A glutamate in a loop, ringed by antibody arginines and tyrosines, marked this site on the DRBM domain of putative protein A464R from Paramecium bursaria Chlorella virus 1. All structures and binding outcomes described here were predicted by computer rather than measured.

Target sequence: NYKDRLLKHTRKVELPRPEFVSVFEKGGANPSFIVDVVINGQKISTGTGKSRKDAEQNASKIALHTMGV

Starting antibody Fv: VH: QVQLQQSGPRLVRPSQTLSLTCAISGDSGKPFVDYRSWIRQSPSRGLEWLGRTAVKPFRRNDYAVSVKSRITVNPDTSRNQFTLQLNSVTPEDTALYYCARRIYYIEGGILLARFYWGQGTLVTVSS VL: QSALTQPASVSGSPGQSITISCTGTSSDVKDPDNVNWYQQHPDKAPKVLLYEVSKRPSGVSSRFSGSKSGNTASLTISGLQAEDQADYHCSSLTTSYNYVFGGGTKLTVL

In silico complex, binder last:
């Protein structure tokens, strides 16, 4: 679970808790969700998915990678 | 081997600004979190954390409530240094000042930290 | 007055184990993960012995161990040696991103 890993990781290294900001939501037959990970008011990553949860997971994976984790 | 070398004045007059520099040398690898901190120590107050600046993953300053109105910690990445400025000093600011660095990195899939300290600079605030 | 309470002094004989406590509030000790321990010999900078309650940095002997229960963190030094005679400090990161230190403990090896 990338979201849990990101939350634990930021706590361990003394960074502010990540916020997950919904940027885009579209339901229906072709659902699409875009979520930004924001830490300290700064956008760290953007993830997409077919649900908000999937978008959050993908954004968290990218954030960990961007931070060298 | 990473080393922290401090420099700055040892005597500062009341109401002036105390400025100290911490120079970083050596190879630290590729940390993903890098905190640069100032800590002071006096017989009456013990160890006191003053503040830090994060240079990775992004810029962030955290300052002790007791000094936050007077303190600035600045990175200088071009010179691999960081500084402390403490404004409007009083004799209560007399202390042994340390710079310190904490980095976080991944090695073999494991989150690790390394800690580095400067040699200390005794600063006296007196008329 | 220190935000974290440590005993002023502790003593032990070579080969014994000793424990130094660090007590604070729930927000200072129980809830945070970031309780650290430092060893400081006379006229030297502190050295980090433990971080995140119980993690040892590279180069720190396994004789130093840490734990936390409720509002109290503990540093245990096993197999006490003469060179362990020093001041020991604890610190914690508060929810306001401020580090607070204990008042320090002088360890005497008899």
């Amino acid at each position: 679970n990338y979201k849990d890993r990101l939350l634990k990781h930021t706590r361990k290294v003394e960074l502010p808790r990540p916020e997950f900001v919904s940027v885009f939501e579209k339901g229906g037959a072709n659902p699409s969700f875009i979520v930004d990970v924001v830490i300290n008011g700064q956008k760290i990553s953007t993830g997409t998915g077919k649900s908000r949860k999937d978008a959050e997971q993908n954004a968290s994976k990218i954030a960990l990678h961007t931070m060298g984790v | 081997q990473v080393q922290l070398q401090q420099s700055g004045p040892r005597l500062v007059r009341p109401s002036q600004t105390l400025s100290l520099t911490c120079a970083i040398s050596g190879d630290s690898g590729k940390p993903f979190v890098d905190y640069r901190s100032w800590i002071r120590q006096s017989p009456s107050r013990g160890l006191e954390w003053l503040g830090r600046t994060a240079v990775k993953p992004f810029r962030r300053n955290d300052y002790a409530v007791s000094v936050k109105s007077r303190i600035t910690v600045n990175p200088d990445t071009s010179r691999n240094q960081f500084t402390l400025q403490l404004n409007s000093v009083t004799p209560e600011d007399t202390a042994l000042y340390y710079c310190a660095r904490r980095i976080y990195y991944i090695e073999g899939g494991i989150l690790l930290a390394r800690f580095y300290w400067g040699q200390g600079t005794l600063v006296t605030v007196s008329s | 007055q220190s935000a974290l309470t440590q005993p002023a002094s502790v003593s032990g004989s070579p080969g014994q184990s000793i424990t130094i406590s660090c007590t604070g509030t729930s927000s200072d000790v129980k809830d945070p993960d970031n309780v650290n321990w430092y060893q400081q010999h006379p006229d030297k900078a502190p050295k980090v012995l433990l971080y995140e309650v119980s993690k040892r940095p590279s180069g720190v002997s396994s004789r130093f161990s840490g734990s936390k229960s409720g509002n109290t963190a503990s540093l245990t030094i096993s197999g006490l040696q003469a060179e362990d005679q020093a001041d020991y400090h604890c610190s914690s990161l508060t929810t306001s991103y401020n580090y607070v230190f204990g008042g320090g403990t002088k360890l005497t090896v008899l």

Antibody residues carry H: for the heavy chain or L: for the light chain and are numbered sequentially along each. Target residues, such as that glutamate, Glu14, have no prefix. Each mutant was a single swap made in, and compared with, the reference, meaning the best design up to that point.

## Mutant 1: L:Tyr97

The swap was L:tyrosine 97 to asparagine, in CDR-L3. The tyrosine lay against Leu15 and hydrogen-bonded to its backbone. Bottom line on this swap: poorer predicted binding, so the starting design remained the reference. The mutant could not be placed reliably on the target, but a short polar side chain was plausibly a poor substitute for a ring against leucine.

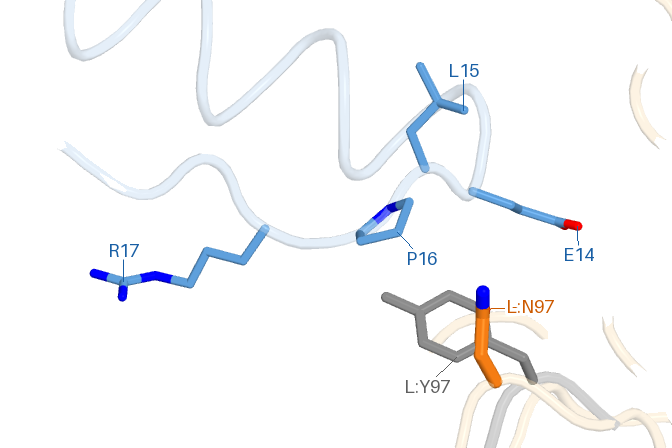
L:tyrosine 97 to asparagine near Glu14, Leu15, Pro16 and Arg17, with the old side chain gray, the new one orange and target residues blue. Throughout, dashed lines are the polar contacts of just the one model drawn; the text counts only contacts that most of the models share.

## Mutant 2: H:Phe58

H:phenylalanine 58 to leucine altered a CDR-H2 residue that rested on Leu15, Ile39, Asn40, Gln42 and Ile44. Should this swap be made, the prediction ran, recognition of the target would deteriorate sharply. It was not kept. No dependable bound arrangement emerged; in this background, the smaller leucine may have covered too little of a largely hydrophobic patch.

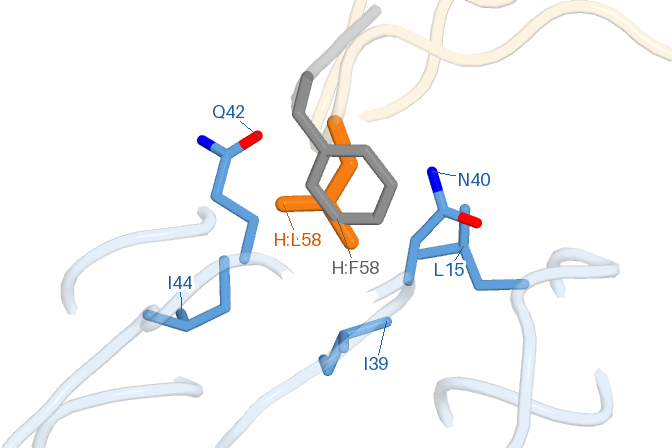
H:phenylalanine 58 to leucine, overlaid on the reference pose, with Leu15, Ile39, Asn40, Gln42 and Ile44.

## Mutant 3: H:Phe32

Here H:phenylalanine 32 to isoleucine was examined, at a CDR-H1 position touching His9, Val13, Met67 and Val69. Modelled binding was enhanced by it, and the mutant became the reference. Isoleucine touched only Gly68. Elsewhere, H:Tyr35 lost its hydrogen bond to the Glu14 backbone, H:Phe58 left Asn40 and H:Leu111 left Val13. These losses did not explain the gain, though a smaller side chain may have fitted more easily.

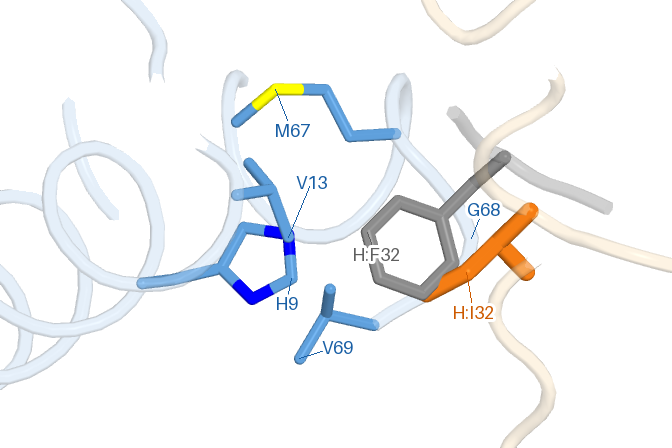
H:phenylalanine 32 to isoleucine, with His9, Val13, Met67, Gly68 and Val69.

## Mutant 4: L:Tyr99

L:tyrosine 99 to tryptophan replaced a CDR-L3 residue hydrogen-bonded to Glu14. The change seemed to hurt predicted binding and was dropped. Tryptophan still hydrogen-bonded to Glu14 and also pressed against it, while H:Phe58 gained contact with Met67. The contacts gave no clear reason; the rigid double ring was perhaps awkward in the busy space around the glutamate.

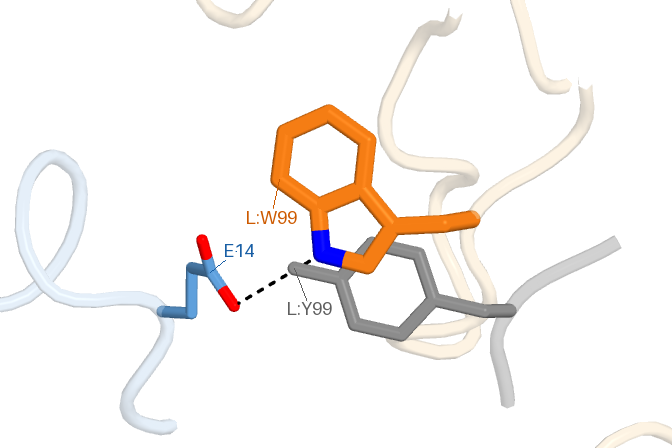
L:tyrosine 99 to tryptophan beside Glu14.

## Mutant 5: H:Phe58

H:phenylalanine 58 to leucine was repeated with H:Ile32 present, where the ring covered Leu15, Ile39 and Ile44. By the prediction, the swap likely disfavored complex formation, and strongly, so the reference stood. The bound position was again uncertain, and this background too appeared to depend on the ring's broad surface.

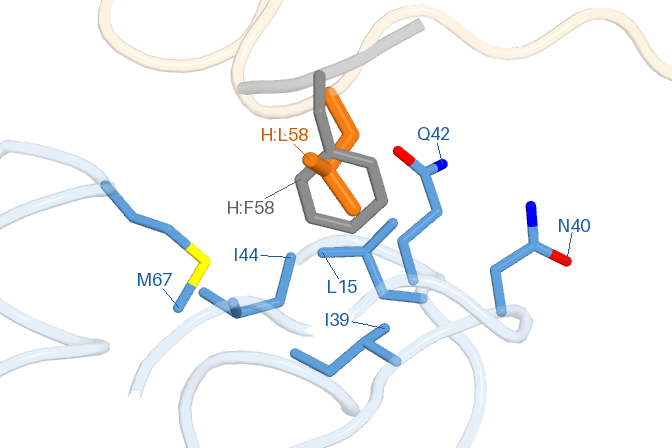
H:phenylalanine 58 to leucine, overlaid on the reference pose, with Leu15, Ile39, Asn40, Gln42, Ile44 and Met67.

## Mutant 6: L:Tyr97

L:tyrosine 97 to histidine exchanged a ring that now lay on Leu15 and Pro16. Bottom line on histidine: computed binding was essentially unaffected, and the reference was retained. Histidine only grazed Glu14, Leu15 and Pro16, suggesting that a smaller aromatic ring could serve even without close packing.

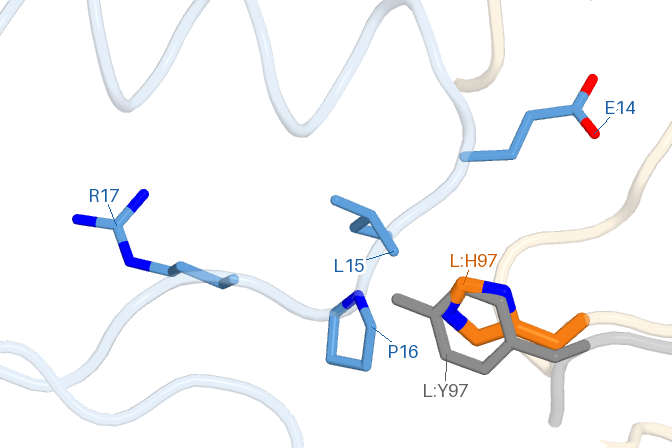
L:tyrosine 97 to histidine, with Glu14, Leu15, Pro16 and Arg17.

## Mutant 7: L:Tyr97

L:tyrosine 97 to glycine removed the same side chain from Leu15 and Pro16 altogether. Were this swap made, recognition would be expected to deteriorate, so tyrosine stayed. Glycine made no lasting contact with the target. Taken with asparagine and histidine, this suggested that a ring was useful here, either to cover the target loop or to steady CDR-L3.

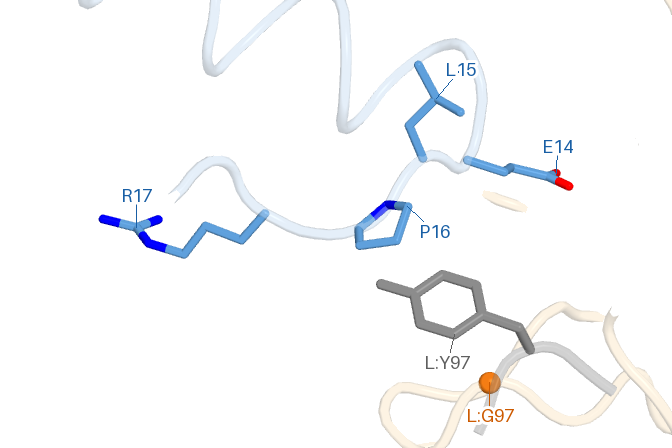
L:tyrosine 97 to glycine, with Glu14, Leu15, Pro16 and Arg17.

## Mutant 8: L:Asp33

Here L:aspartate 33 to glutamine was examined, at a CDR-L1 residue that just brushed Arg11. Predicted binding was enhanced by it, and the swap joined H:Ile32 in the reference. Glutamine had no persistent target contact, but L:Tyr99 gained packing against Glu14. The benefit was probably indirect, perhaps from removing a negative charge on a surface that had to receive a glutamate.

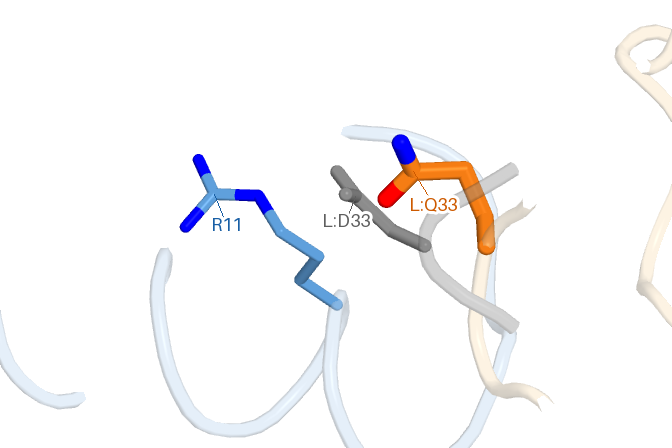
L:aspartate 33 to glutamine near Arg11.

## Mutant 9: L:Leu93

L:leucine 93 to arginine put a positive charge at a CDR-L3 position that sat against Glu14. In the model, the change seemed to hurt, and it was set aside. Arginine still touched Glu14 but formed no salt bridge, and L:Tyr97 lost a contact with that glutamate. Enclosing a charge without pairing it may have been the cost, with H:Arg52 and H:Arg102 already partnering Glu14.

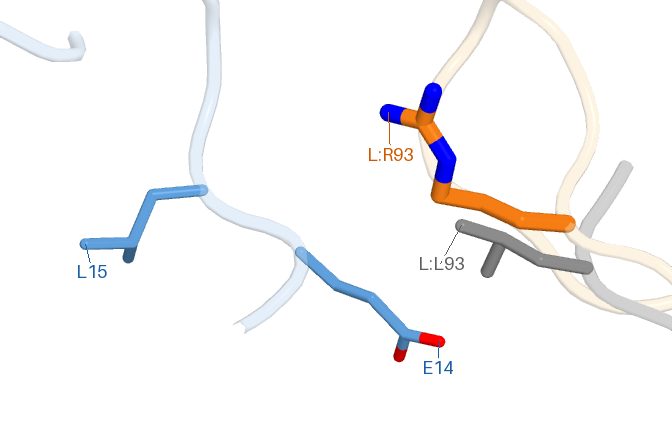
L:leucine 93 to arginine, with Glu14 and Leu15.

## Mutant 10: H:Ala54

H:alanine 54 to leucine enlarged a CDR-H2 residue that had no consistent contact with the target. As computed, the swap likely favored complex formation, and it was carried into the reference. Leucine reached Leu15, H:Tyr35 recovered its hydrogen bond to the Glu14 backbone, and H:Phe58 regained Asn40 and Gln42. Packing of H:Tyr35 on Val13 and of L:Tyr97 on Glu14 was lost. The longer hydrophobic side chain probably filled space beside Leu15 that alanine had left open.

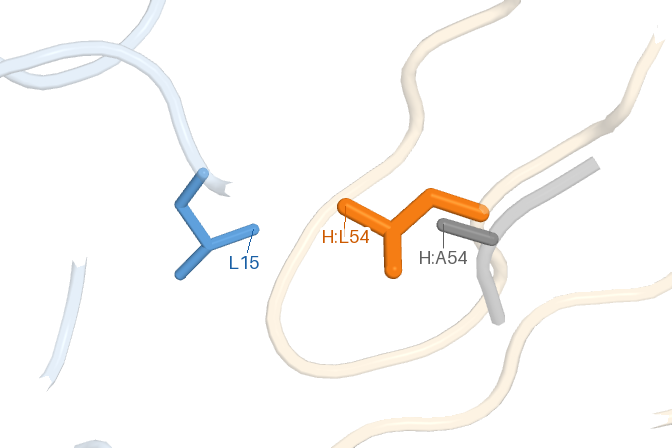
H:alanine 54 to leucine beside Leu15.

## Mutant 11: L:Tyr99

L:tyrosine 99 to arginine replaced a residue that both hydrogen-bonded to Glu14 and leaned on it. Bottom line on arginine: predicted binding was about the same, and the swap was not adopted. Arginine formed a salt bridge with Glu14, L:Glu52 gained packing on Lys12, and L:Tyr97 hydrogen-bonded to the Arg17 backbone. However, L:Asn34 lost its hydrogen bond to Glu14, so the glutamate may simply have traded partners.

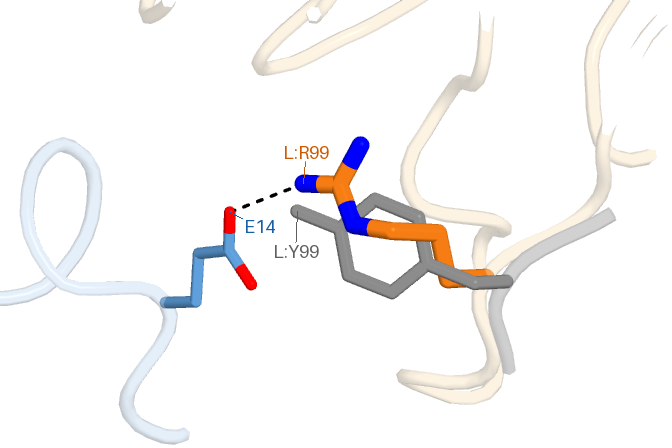
L:tyrosine 99 to arginine beside Glu14.

## Mutant 12: H:Gly108

H:glycine 108 to aspartate added a charge at a CDR-H3 position with no regular target contact. Should this swap be made, the model indicated, recognition would continue much as before, so the reference stayed. Aspartate also remained clear of the target, presumably why it was tolerated, although H:Phe58 lost touch with Gln42.

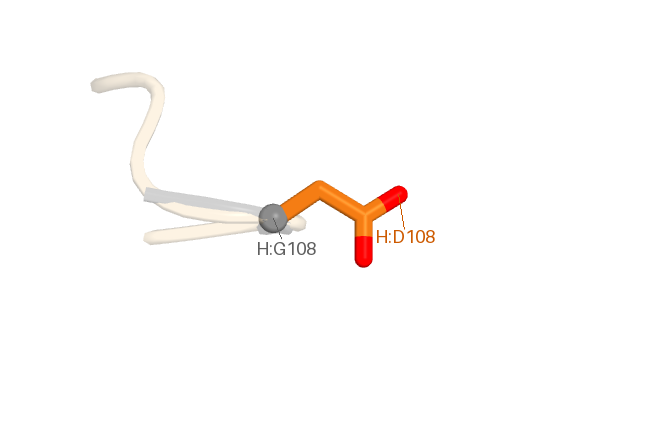
H:glycine 108 to aspartate, with no target residue near enough to be drawn.

## Mutant 13: H:Phe58

Here H:phenylalanine 58 to leucine was examined in a reference carrying H:Ile32, L:Gln33 and H:Leu54, where the ring touched Leu15, Ile39, Asn40, Gln42 and Ile44. Predicted binding was largely unaffected by it, and phenylalanine was retained. Leucine contacted Leu15, Ile39 and Gln42, the H:Arg59 backbone gained a hydrogen bond to Gln42, and H:Leu54 lost contact with Leu15.

The interface had apparently become less dependent on the ring. H:Leu54, in the same loop, was a plausible cause, but L:Gln33 had also arrived since mutant 5, so neither could be given the credit alone.

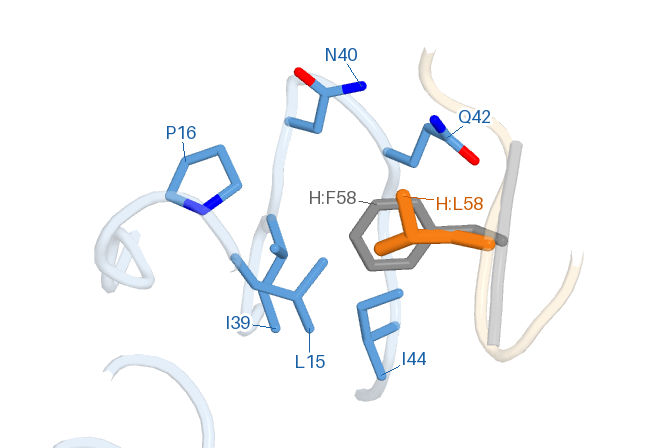
H:phenylalanine 58 to leucine, with Leu15, Pro16, Ile39, Asn40, Gln42 and Ile44.

## Mutant 14: L:Glu52

L:glutamate 52 to tryptophan replaced the CDR-L2 residue that formed a salt bridge with Lys12. The change seemed to hurt modelled binding badly and was discarded. The prediction settled on no trustworthy complex. Loss of the charge pair, the added bulk or both could have been responsible.

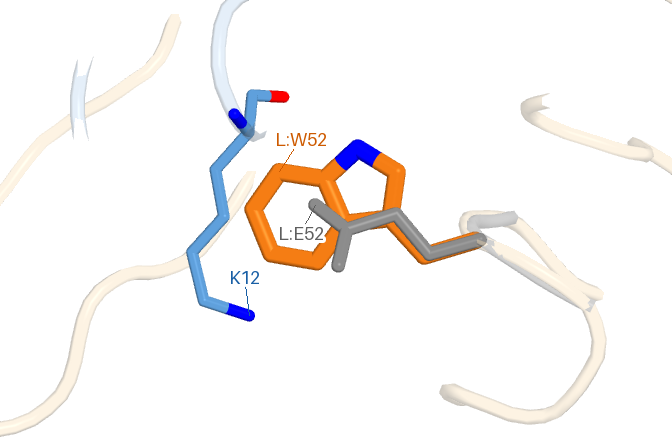
L:glutamate 52 to tryptophan, overlaid on the reference pose, with Lys12.

## Mutant 15: H:Tyr104

H:tyrosine 104 to leucine changed a CDR-H3 residue resting on Val13. According to the model, the swap likely disfavored complex formation, and it was not kept. Leucine still met Val13 and L:Tyr97 gained contact with Glu14, but H:Leu54 and H:Pro57 came away from Leu15, and H:Leu111 from His9. The tyrosine may have helped position the heavy-chain loops against the target.

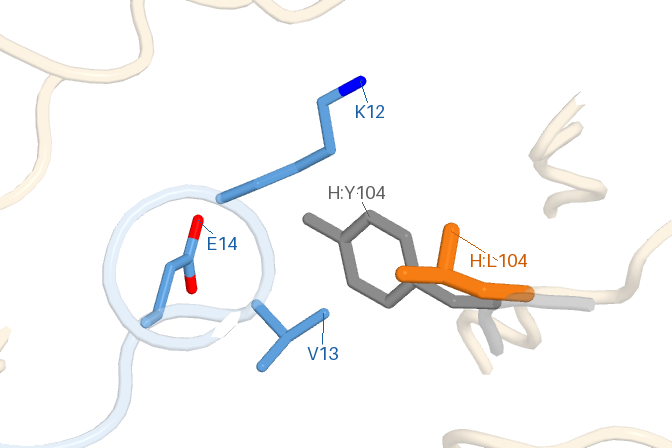
H:tyrosine 104 to leucine, with Lys12, Val13 and Glu14.

## The resulting design

The best design combined H:phenylalanine 32 to isoleucine, L:aspartate 33 to glutamine and H:alanine 54 to leucine. It was predicted to bind far better than the start, and its interface was modelled with confidence.

Final sequence: VH: QVQLQQSGPRLVRPSQTLSLTCAISGDSGKPIVDYRSWIRQSPSRGLEWLGRTLVKPFRRNDYAVSVKSRITVNPDTSRNQFTLQLNSVTPEDTALYYCARRIYYIEGGILLARFYWGQGTLVTVSS VL: QSALTQPASVSGSPGQSITISCTGTSSDVKDPQNVNWYQQHPDKAPKVLLYEVSKRPSGVSSRFSGSKSGNTASLTISGLQAEDQADYHCSSLTTSYNYVFGGGTKLTVL

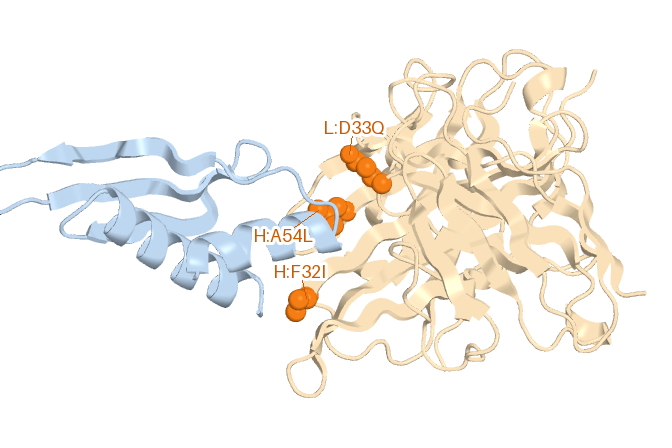
The whole final complex, with the target pale blue, the antibody pale orange and the side chains that differ from the start as orange spheres.

## What the predictions favored

The predictions favored a binder that surrounded Glu14, with salt bridges from H:Arg52 and H:Arg102, hydrogen bonds from L:Asn34 and L:Tyr99, and nonpolar packing from L:Leu93. H:Tyr35 held the backbone of Val13 and Glu14, H:Arg59 and H:Arg60 hydrogen-bonded to Asn40, and the acidic L:Glu52 paired with Lys12. Of these, only L:Glu52, L:Leu93 and L:Tyr99 were varied, so the other roles rested on modelled contacts alone.

They also favored hydrophobic cover on both sides of the glutamate: H:Tyr104 on Val13, H:Leu54 and H:Pro57 on Leu15, H:Phe58 across Leu15, Ile39 and Ile44, and a ring such as L:Tyr97 beside Pro16. At the edges, H:Ile32 was preferred to phenylalanine, and neutral L:Gln33 to aspartate.

The swaps to avoid, by these predictions, were tryptophan for L:Glu52 or L:Tyr99, asparagine or glycine for L:Tyr97, leucine for H:Tyr104 and arginine for L:Leu93. Extra positive charge near Glu14 brought no gain at either position tried. H:Phe58 remained the safer choice over leucine, which was tolerated only after the rest of the design had improved further.